# Substitutions in a minibinder against a Meloidogyne metalloendopeptidase

The starting design was a 73-residue minibinder modelled against a metalloendopeptidase from Meloidogyne.

Target sequence: MIEDGLKLISQKTCIKFKKLDNSLENEEVKHLKFLHYGSGCGTLVGANGYNTSLKHSIYLDIDYCVTIGTVAHEVMHALGFHHEMIRADRNGSVWINFKAISDDMKRQYHRLKDTKQFNQRYDYGSVMHYPPEDYRSGIFEIISLMRDYQSTMGQRIDISFKDAKILNLVYCKNINIISILIK

Starting design: MTEEDQELADELAEQFTEFLNDGPLDPNLRERFWDFMDRIREKFPDEPSPPRFSVSEDEDGDRFNMNISLEED

This is the structural model for those sequences.
């Protein structure tokens, strides 16, 4: 599962992943660390991409949220990617129905003041885009201003063409090998 | 496109904005949103360019405005 999710990135970019064994020596090498933790999947966004810390933890709940697309989504967070619907320029592309969003989740939808966009337009199909509705209520939280893209939002099948393009722009001036630990 | 056309578009956008901000949760909101945009496109033909839509939001993200521009970009 994890390795197949990593292939979504490595097959479309210069980024390669090297699996390290779980020795004490490898805990001290810069790496992405995959942890099973029974409370959902999540990753803090990496400051300035991958290069700011010795390790970056990716939390996966194998029973509830782990798919190959979710693995790629969390790795992209570690590589410095925010959610697509919080782009500074989102308001030309989507409307956020905050009344449909629970109070404890509203902060997840607040627009960032400034985002790096690498000259790429808003990507409804990004693996970093939230689904447009709350699975439990069926009420739409996100409405596309371009109706044909409504069903594109929230996919977790693969990284998009634009996801891959931005990864290559940011990380592929040279071949990039990223060490991983799977716990 | 005239100044009067832009003023009318602004008035219609304000009415829809009030619905979006103050109206009830509506399971058909997606269709209402797109129906509004279609009616604007029908009322204001795409000469010199089609209507462009965007949303602006207040500082807290609790309220927003629908914006319509009839001018060339």
């Amino acid at each position: 599962m994890i390795e197949d999710g990593l292939k979504l990135i490595s097959q479309k970019t210069c980024i390669k992943f090297k699996k390290l064994d779980n020795s004490l020596e490898n805990e001290e090498v810069k790496h992405l660390k995959f942890l099973h933790y029974g409370s959902g999947c999540g990753t803090l966004v990496g400051a300035n991409g991958y290069n700011t810390s010795l390790k970056h933890s990716i939390y996966l709940d194998i029973d509830y949220c782990v798919t190959i697309g979710t693995v790629a989504h969390e790795v992209m967070h570690a590589l410095g990617f925010h959610h697509e619907m919080i782009r500074a320029d989102r308001n030309g592309s989507v409307w956020i129905n905050f009344k449909a969003i629970s109070d404890d989740m509203k902060r997840q939808y607040h627009r960032l003041k400034d985002t790096k966009q690498f000259n790429q337009r808003y990507d409804y199909g990004s693996v970093m885009h939230y689904p447009p509705e709350d699975y439990r209520s069926g009420i739409f939280e996100i409405i596309s201003l371009m109706r044909d893209y409504q069903s594109t939002m929230g996919q977790r099948i693969d990284i998009s063409f634009k996801d891959a393009k931005i990864l290559n722009l940011v990380y592929c001036k040279n071949i990039n090998i990223i060490s991983i630990l799977i716990k | 496109m005239t100044e009067e056309d832009q003023e009318l578009a602004d008035e219609l956008a304000e009415q829809f904005t009030e619905f979006l901000n103050d109206g009830p949760l509506d399971p058909n909101l997606r269709e209402r949103f797109w129906d509004f945009m279609d009616r604007i496109r029908e009322k204001f033909p795409d000469e010199p360019s089609p209507p462009r839509f965007s949303v602006s939001e207040d500082e807290d993200g609790d309220r927003f405005n629908m914006n319509i521009s009839l001018e060339e970009d």

Each effect described here rests on how a predicted interface was rated, so structures and outcomes alike were computed, not measured.

The binder gathered L20, L29, F33, V55 and F64 around target W95, while its second helix lay across target F140, I143 and L145. Backbone hydrogen bonds tied the end of its first helix to target K99, and its first strand to target N91. Binder D38 and E57 formed salt bridges with target R147 and R90, respectively.

## R41A and E57K

The mutant combining R41A and E57K was predicted to bind far worse than the start. Binder R41, in the second helix, had only grazed target L145, whereas E57, in the first strand, had paired with target R90. A lysine there would plausibly repel that arginine, but the mutant could not be placed reliably, so its contacts were unknown.

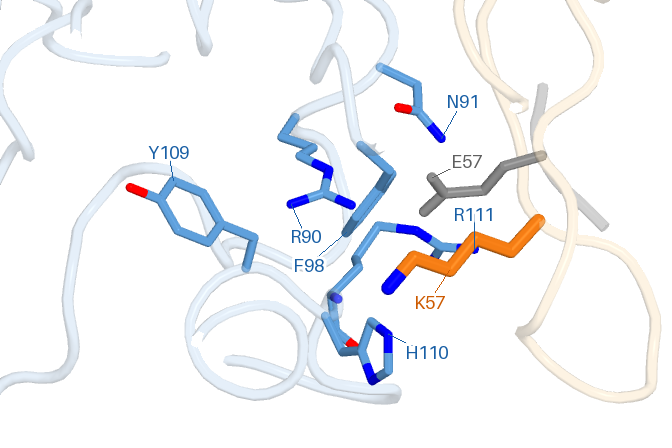
E57K laid onto the earlier pose near target R90, N91 and F98, with the old side chain gray, the new one orange and target residues blue. Each close-up shows one of several predicted models, with close polar atoms joined by dashes; some don't hold up in repeat predictions, and the text doesn't count them.

## R41I and E57K

With R41I alongside E57K, predicted affinity decreased, and the start remained the running best. Again no dependable pose emerged. Isoleucine at binder position 41 fared less badly than alanine, but the shared charge reversal opposite target R90 was still the likeliest problem.

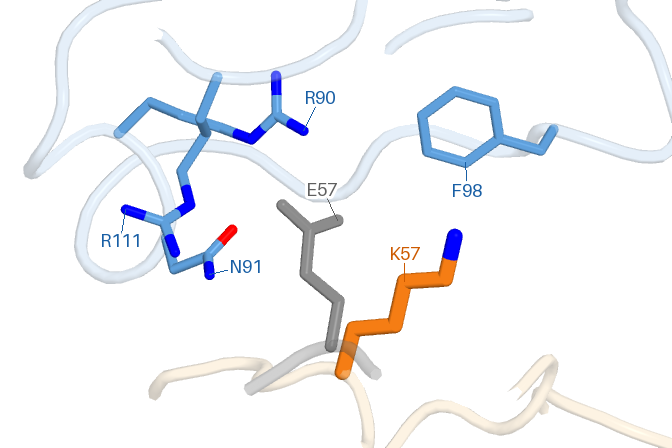
E57K with target R90, N91, F98 and R111.

## L8Y

L8Y was predicted to be beneficial and became the running best. Neither leucine nor tyrosine at this first-helix position kept a consistent contact with the target. Elsewhere, binder E57 gained packing against target F98, and G23 lost its backbone hydrogen bond to target K99, but such distant shifts did not explain the gain.

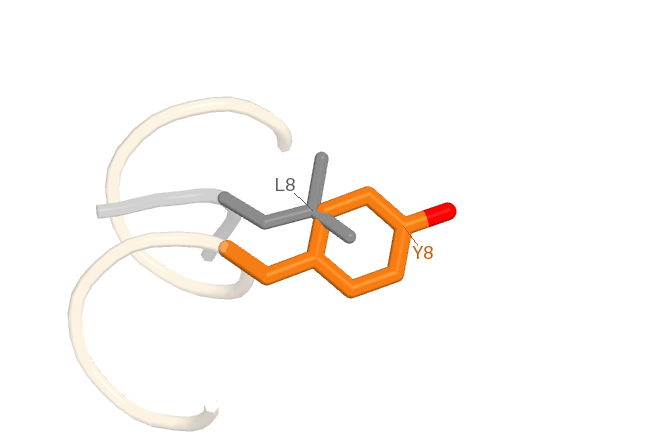
L8Y, with no target residue near enough to be drawn.

## D38P

D38P was predicted to be neutral and was not kept. Proline removed the second helix's salt bridge to target R147 and made no lasting contact of its own. Since proline also tends to strain helices, this tolerance suggested that the bridge contributed little.

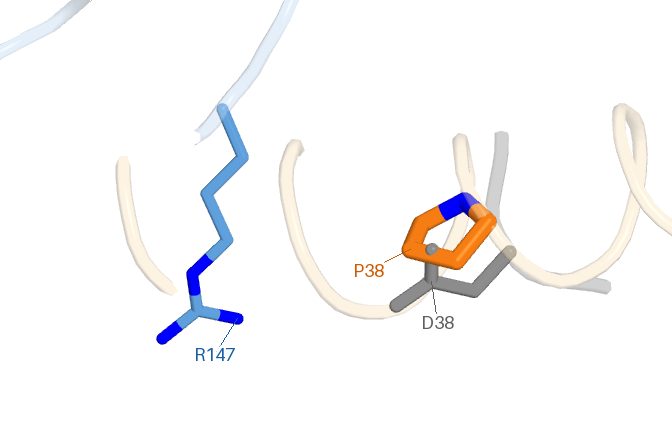
D38P beside target R147.

## V55Y

Predicted affinity decreased sharply with V55Y, which was discarded. In the first strand, valine had rested against target W95 and paired its backbone with target N91. Tyrosine preserved both contacts and added hydrogen bonds to target R90, N91 and the backbones of V94 and I96. However, binder E57 came away from target F98, and binder F64 from target N97 and K99. The large ring may have found room at its neighbors' expense.

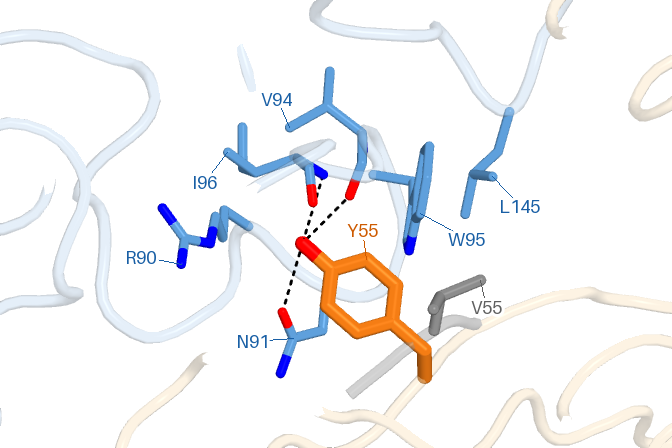
V55Y among target R90, N91, V94, W95 and I96.

## M37Q and E47L

Together, M37Q and E47L increased predicted affinity, and both were carried forward. In the second helix, methionine had leaned on target L145, while glutamine hydrogen-bonded to that residue's backbone. Binder position 47, in a loop, had no persistent contact either way. An amide satisfying an exposed backbone group was a reasonable explanation, although neither substitution was tested alone.

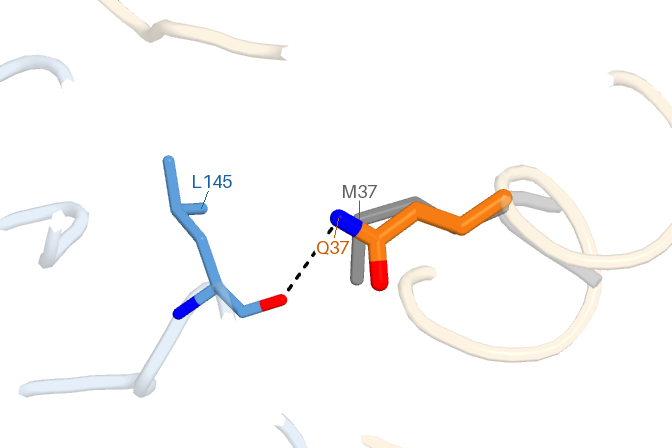
M37Q next to target L145.

## P24A

P24A left predicted affinity essentially unchanged, so proline stayed. In this binder loop, either residue touched target K99 and made a backbone hydrogen bond to target N97. Apparently neither interaction needed the proline ring.

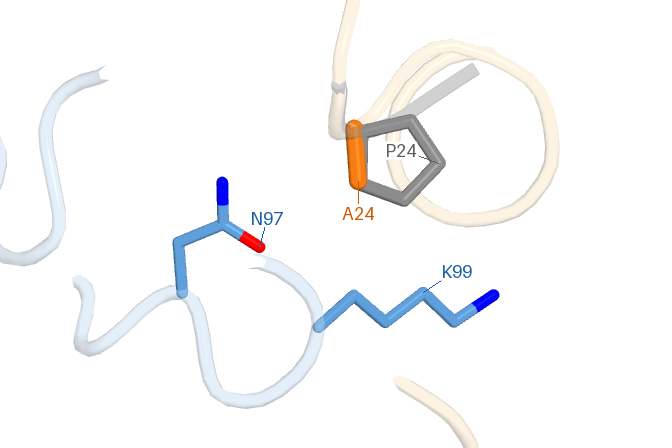
P24A with target N97 and K99.

## L29V

The L29V mutant was predicted to bind better and took over as the running best. Valine retained leucine's hydrophobic contacts from the second helix to target W95 and I143. Nearby, binder L20 and G23 regained backbone hydrogen bonds to target K99, although L20 left target W95 and binder P24 lost its contacts. The shorter side chain may have let the adjoining loop settle more favorably.

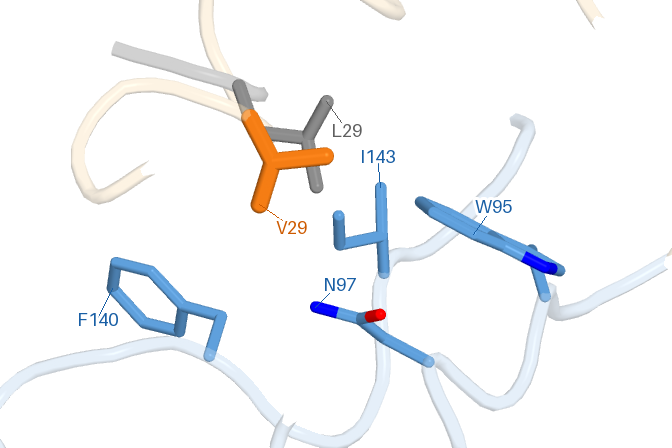
L29V among target W95, N97, F140 and I143.

## W34L

W34L was predicted to be deleterious and was dropped. From the second helix, tryptophan had spanned target I143, R147 and Q150, with hydrogen bonds to R147 and the S144 backbone. Leucine kept only the packing against R147. The site probably favored the indole for both its broad face and its hydrogen-bond donor.

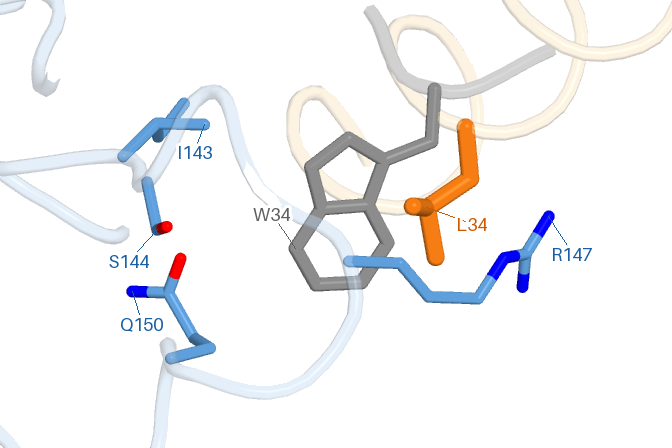
W34L with target I143, S144, R147 and Q150.

## L25V

L25V made no appreciable difference to predicted binding and was not adopted. Valine reached the same target residues as leucine, K99, A100 and I139, so the smaller hydrophobic side chain seemed sufficient at this loop position.

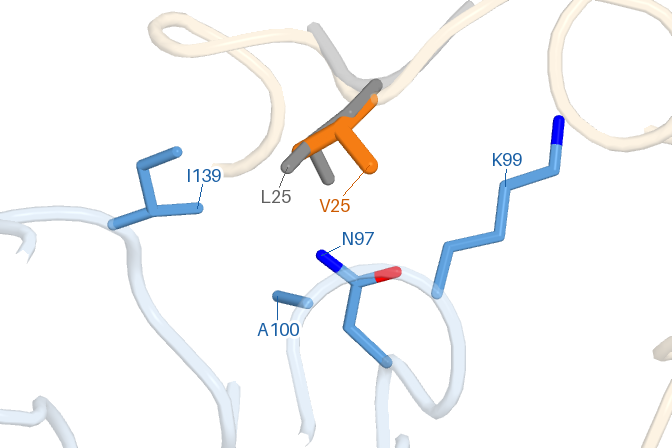
L25V near target K99, A100 and I139.

## E57M and D60E

The mutant carrying E57M and D60E was predicted to bind worse, leaving the running best in place. Methionine still lay against target F98 but could not replace glutamate's salt bridge with target R90. Binder loop position 60 had no stable contact as either acid. The lost charge pair was the more likely cause, in keeping with the E57K mutants.

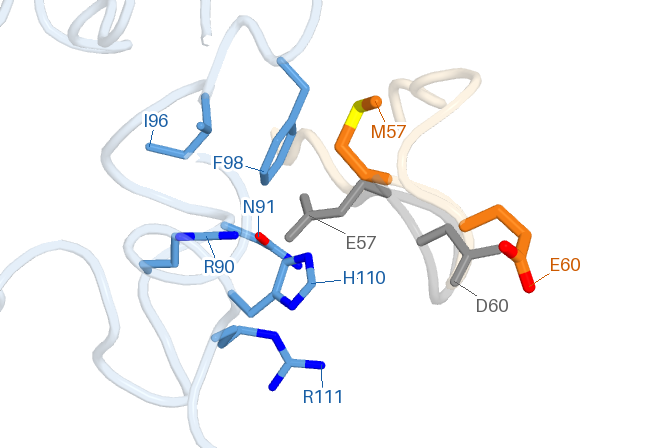
E57M and D60E, with target R90, I96, F98 and H110.

## D38Q and F64Y

Predicted affinity decreased when D38Q was paired with F64Y, and neither was retained. Glutamine gave up the bridge to target R147. In the second strand, tyrosine kept phenylalanine's contact with target W95 and added hydrogen bonds to the backbones of target I96 and F98, while binder V29 and F33 lost touch with target I143. Because D38P had removed the same bridge without a predicted cost, suspicion fell on the tyrosine, though that comparison came from an earlier design.

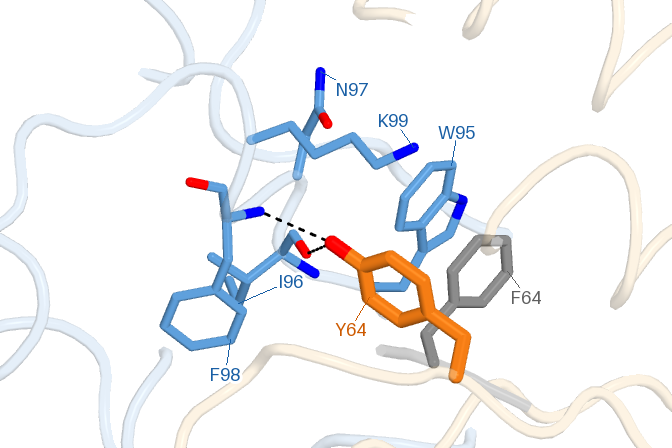
F64Y beside target W95, I96 and F98.

## L20V and R30A

L20V with R30A was predicted to be beneficial, giving a new running best. In the first helix, valine kept the backbone hydrogen bond to target K99 and restored packing against target W95. In the second, alanine still touched target F140 and I143 but, unlike arginine, did not reach Q150. A small nonpolar residue may have suited that hydrophobic patch better than a long charged one, although the two effects could not be separated. Binder D38 also lost its salt bridge, another sign that it was dispensable.

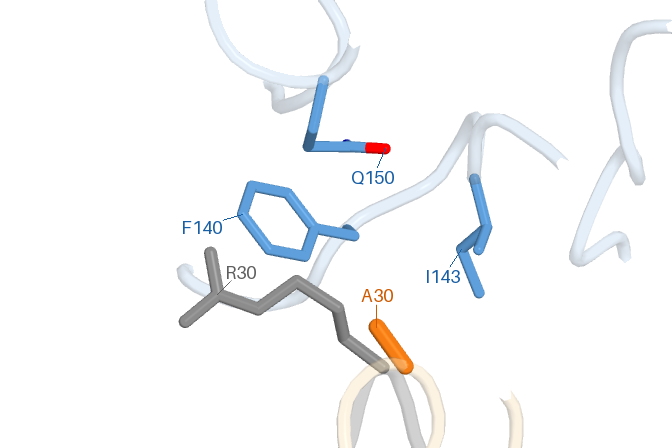
R30A with target F140, I143 and Q150.

## F64V

The F64V mutant was predicted to bind about as well as the running best, which kept its phenylalanine. Valine still met target W95, and binder M66 joined it there, perhaps offsetting losses such as the hydrogen bond from binder E57 to the target I96 backbone. An aromatic ring appeared unnecessary here.

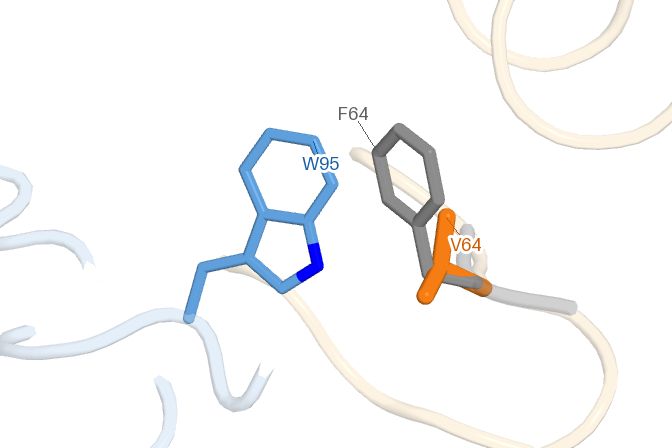
F64V beside target W95.

## V55Q and D62Y

Combining V55Q with D62Y decreased predicted affinity, and the pair was set aside. Glutamine stayed against target W95 and reached I96, but the backbone hydrogen bonds that valine had made to target N91 disappeared. In the binder loop, aspartate had merely brushed target K99 and K106, whereas tyrosine contacted F98, K106 and H110 and hydrogen-bonded to the histidine. Losing the backbone pairing may have outweighed these additions, and V55Y had already suggested that larger polar residues fitted position 55 poorly.

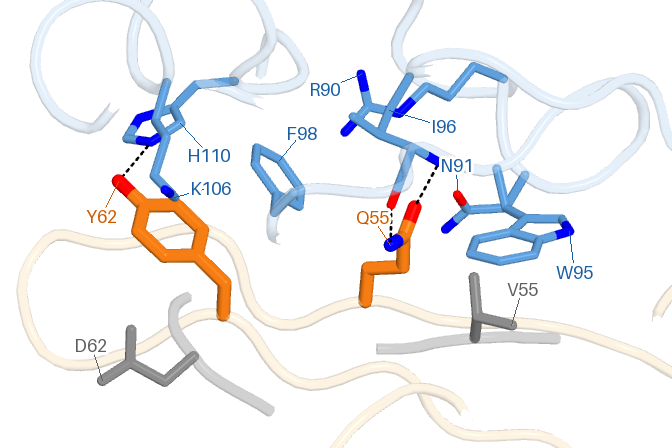
V55Q and D62Y, with the old binder laid onto the new pose, near target N91, W95, F98, K106 and H110.

## E57I

E57I was predicted to be strongly deleterious and was rejected. Glutamate had bridged to target R90, hydrogen-bonded to the I96 backbone and lain against I96 and F98. Isoleucine held on to F98 alone. As a single substitution, it gave the clearest evidence that the carboxylate mattered.

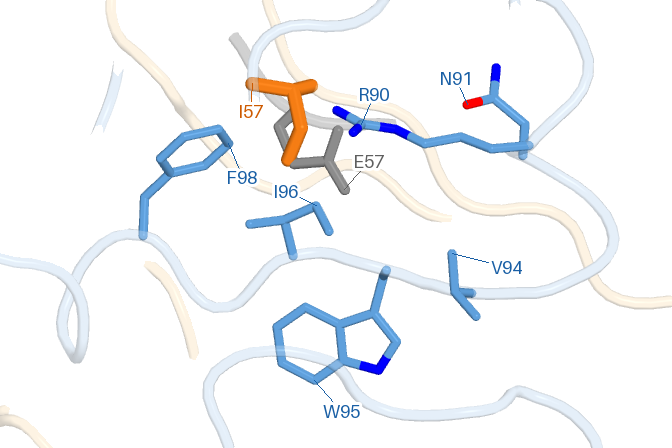
E57I among target R90, I96 and F98.

## The final design

The best design overall was the one reached with L20V and R30A, which also carried L8Y, L29V, M37Q and E47L. It was predicted to bind far better than the start, with a confidently modelled interface.

Final design: MTEEDQEYADELAEQFTEFVNDGPLDPNVAERFWDFQDRIREKFPDLPSPPRFSVSEDEDGDRFNMNISLEED

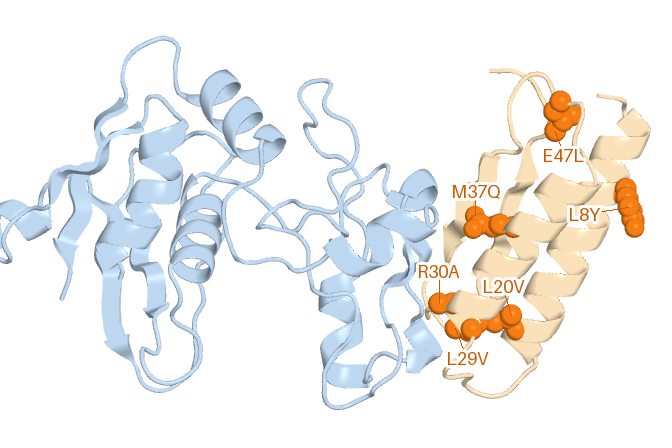
The whole final complex, with the target pale blue, the binder pale orange and side chains that differ from the start as orange spheres.

## What this target wants from a binder

The predictions favored hydrophobic cover over target W95, supplied by binder V20, V29, F33, V55 and F64, with backbone hydrogen bonds to target K99 and N91. Three binder positions looked especially demanding: glutamate at 57 to pair with target R90, compact valine at 55 beside N91 and W95, and tryptophan at 34 across I143, S144, R147 and Q150.

Small nonpolar residues were favored at binder position 29, and at 20 and 30 in combination. Glutamine at 37, facing the target L145 backbone, was favored together with E47L, and tyrosine at 8 helped for no evident reason. Positions 24, 25, 38 and 64 tolerated alanine, valine, proline and valine, respectively.

The predictions argued against removing or reversing the charge at binder position 57, shrinking W34, or placing larger polar residues at 55 and possibly 64. Extra hydrogen bonds were a poor guide on their own, since several mutants gained them while disturbing existing contacts and were predicted to bind worse.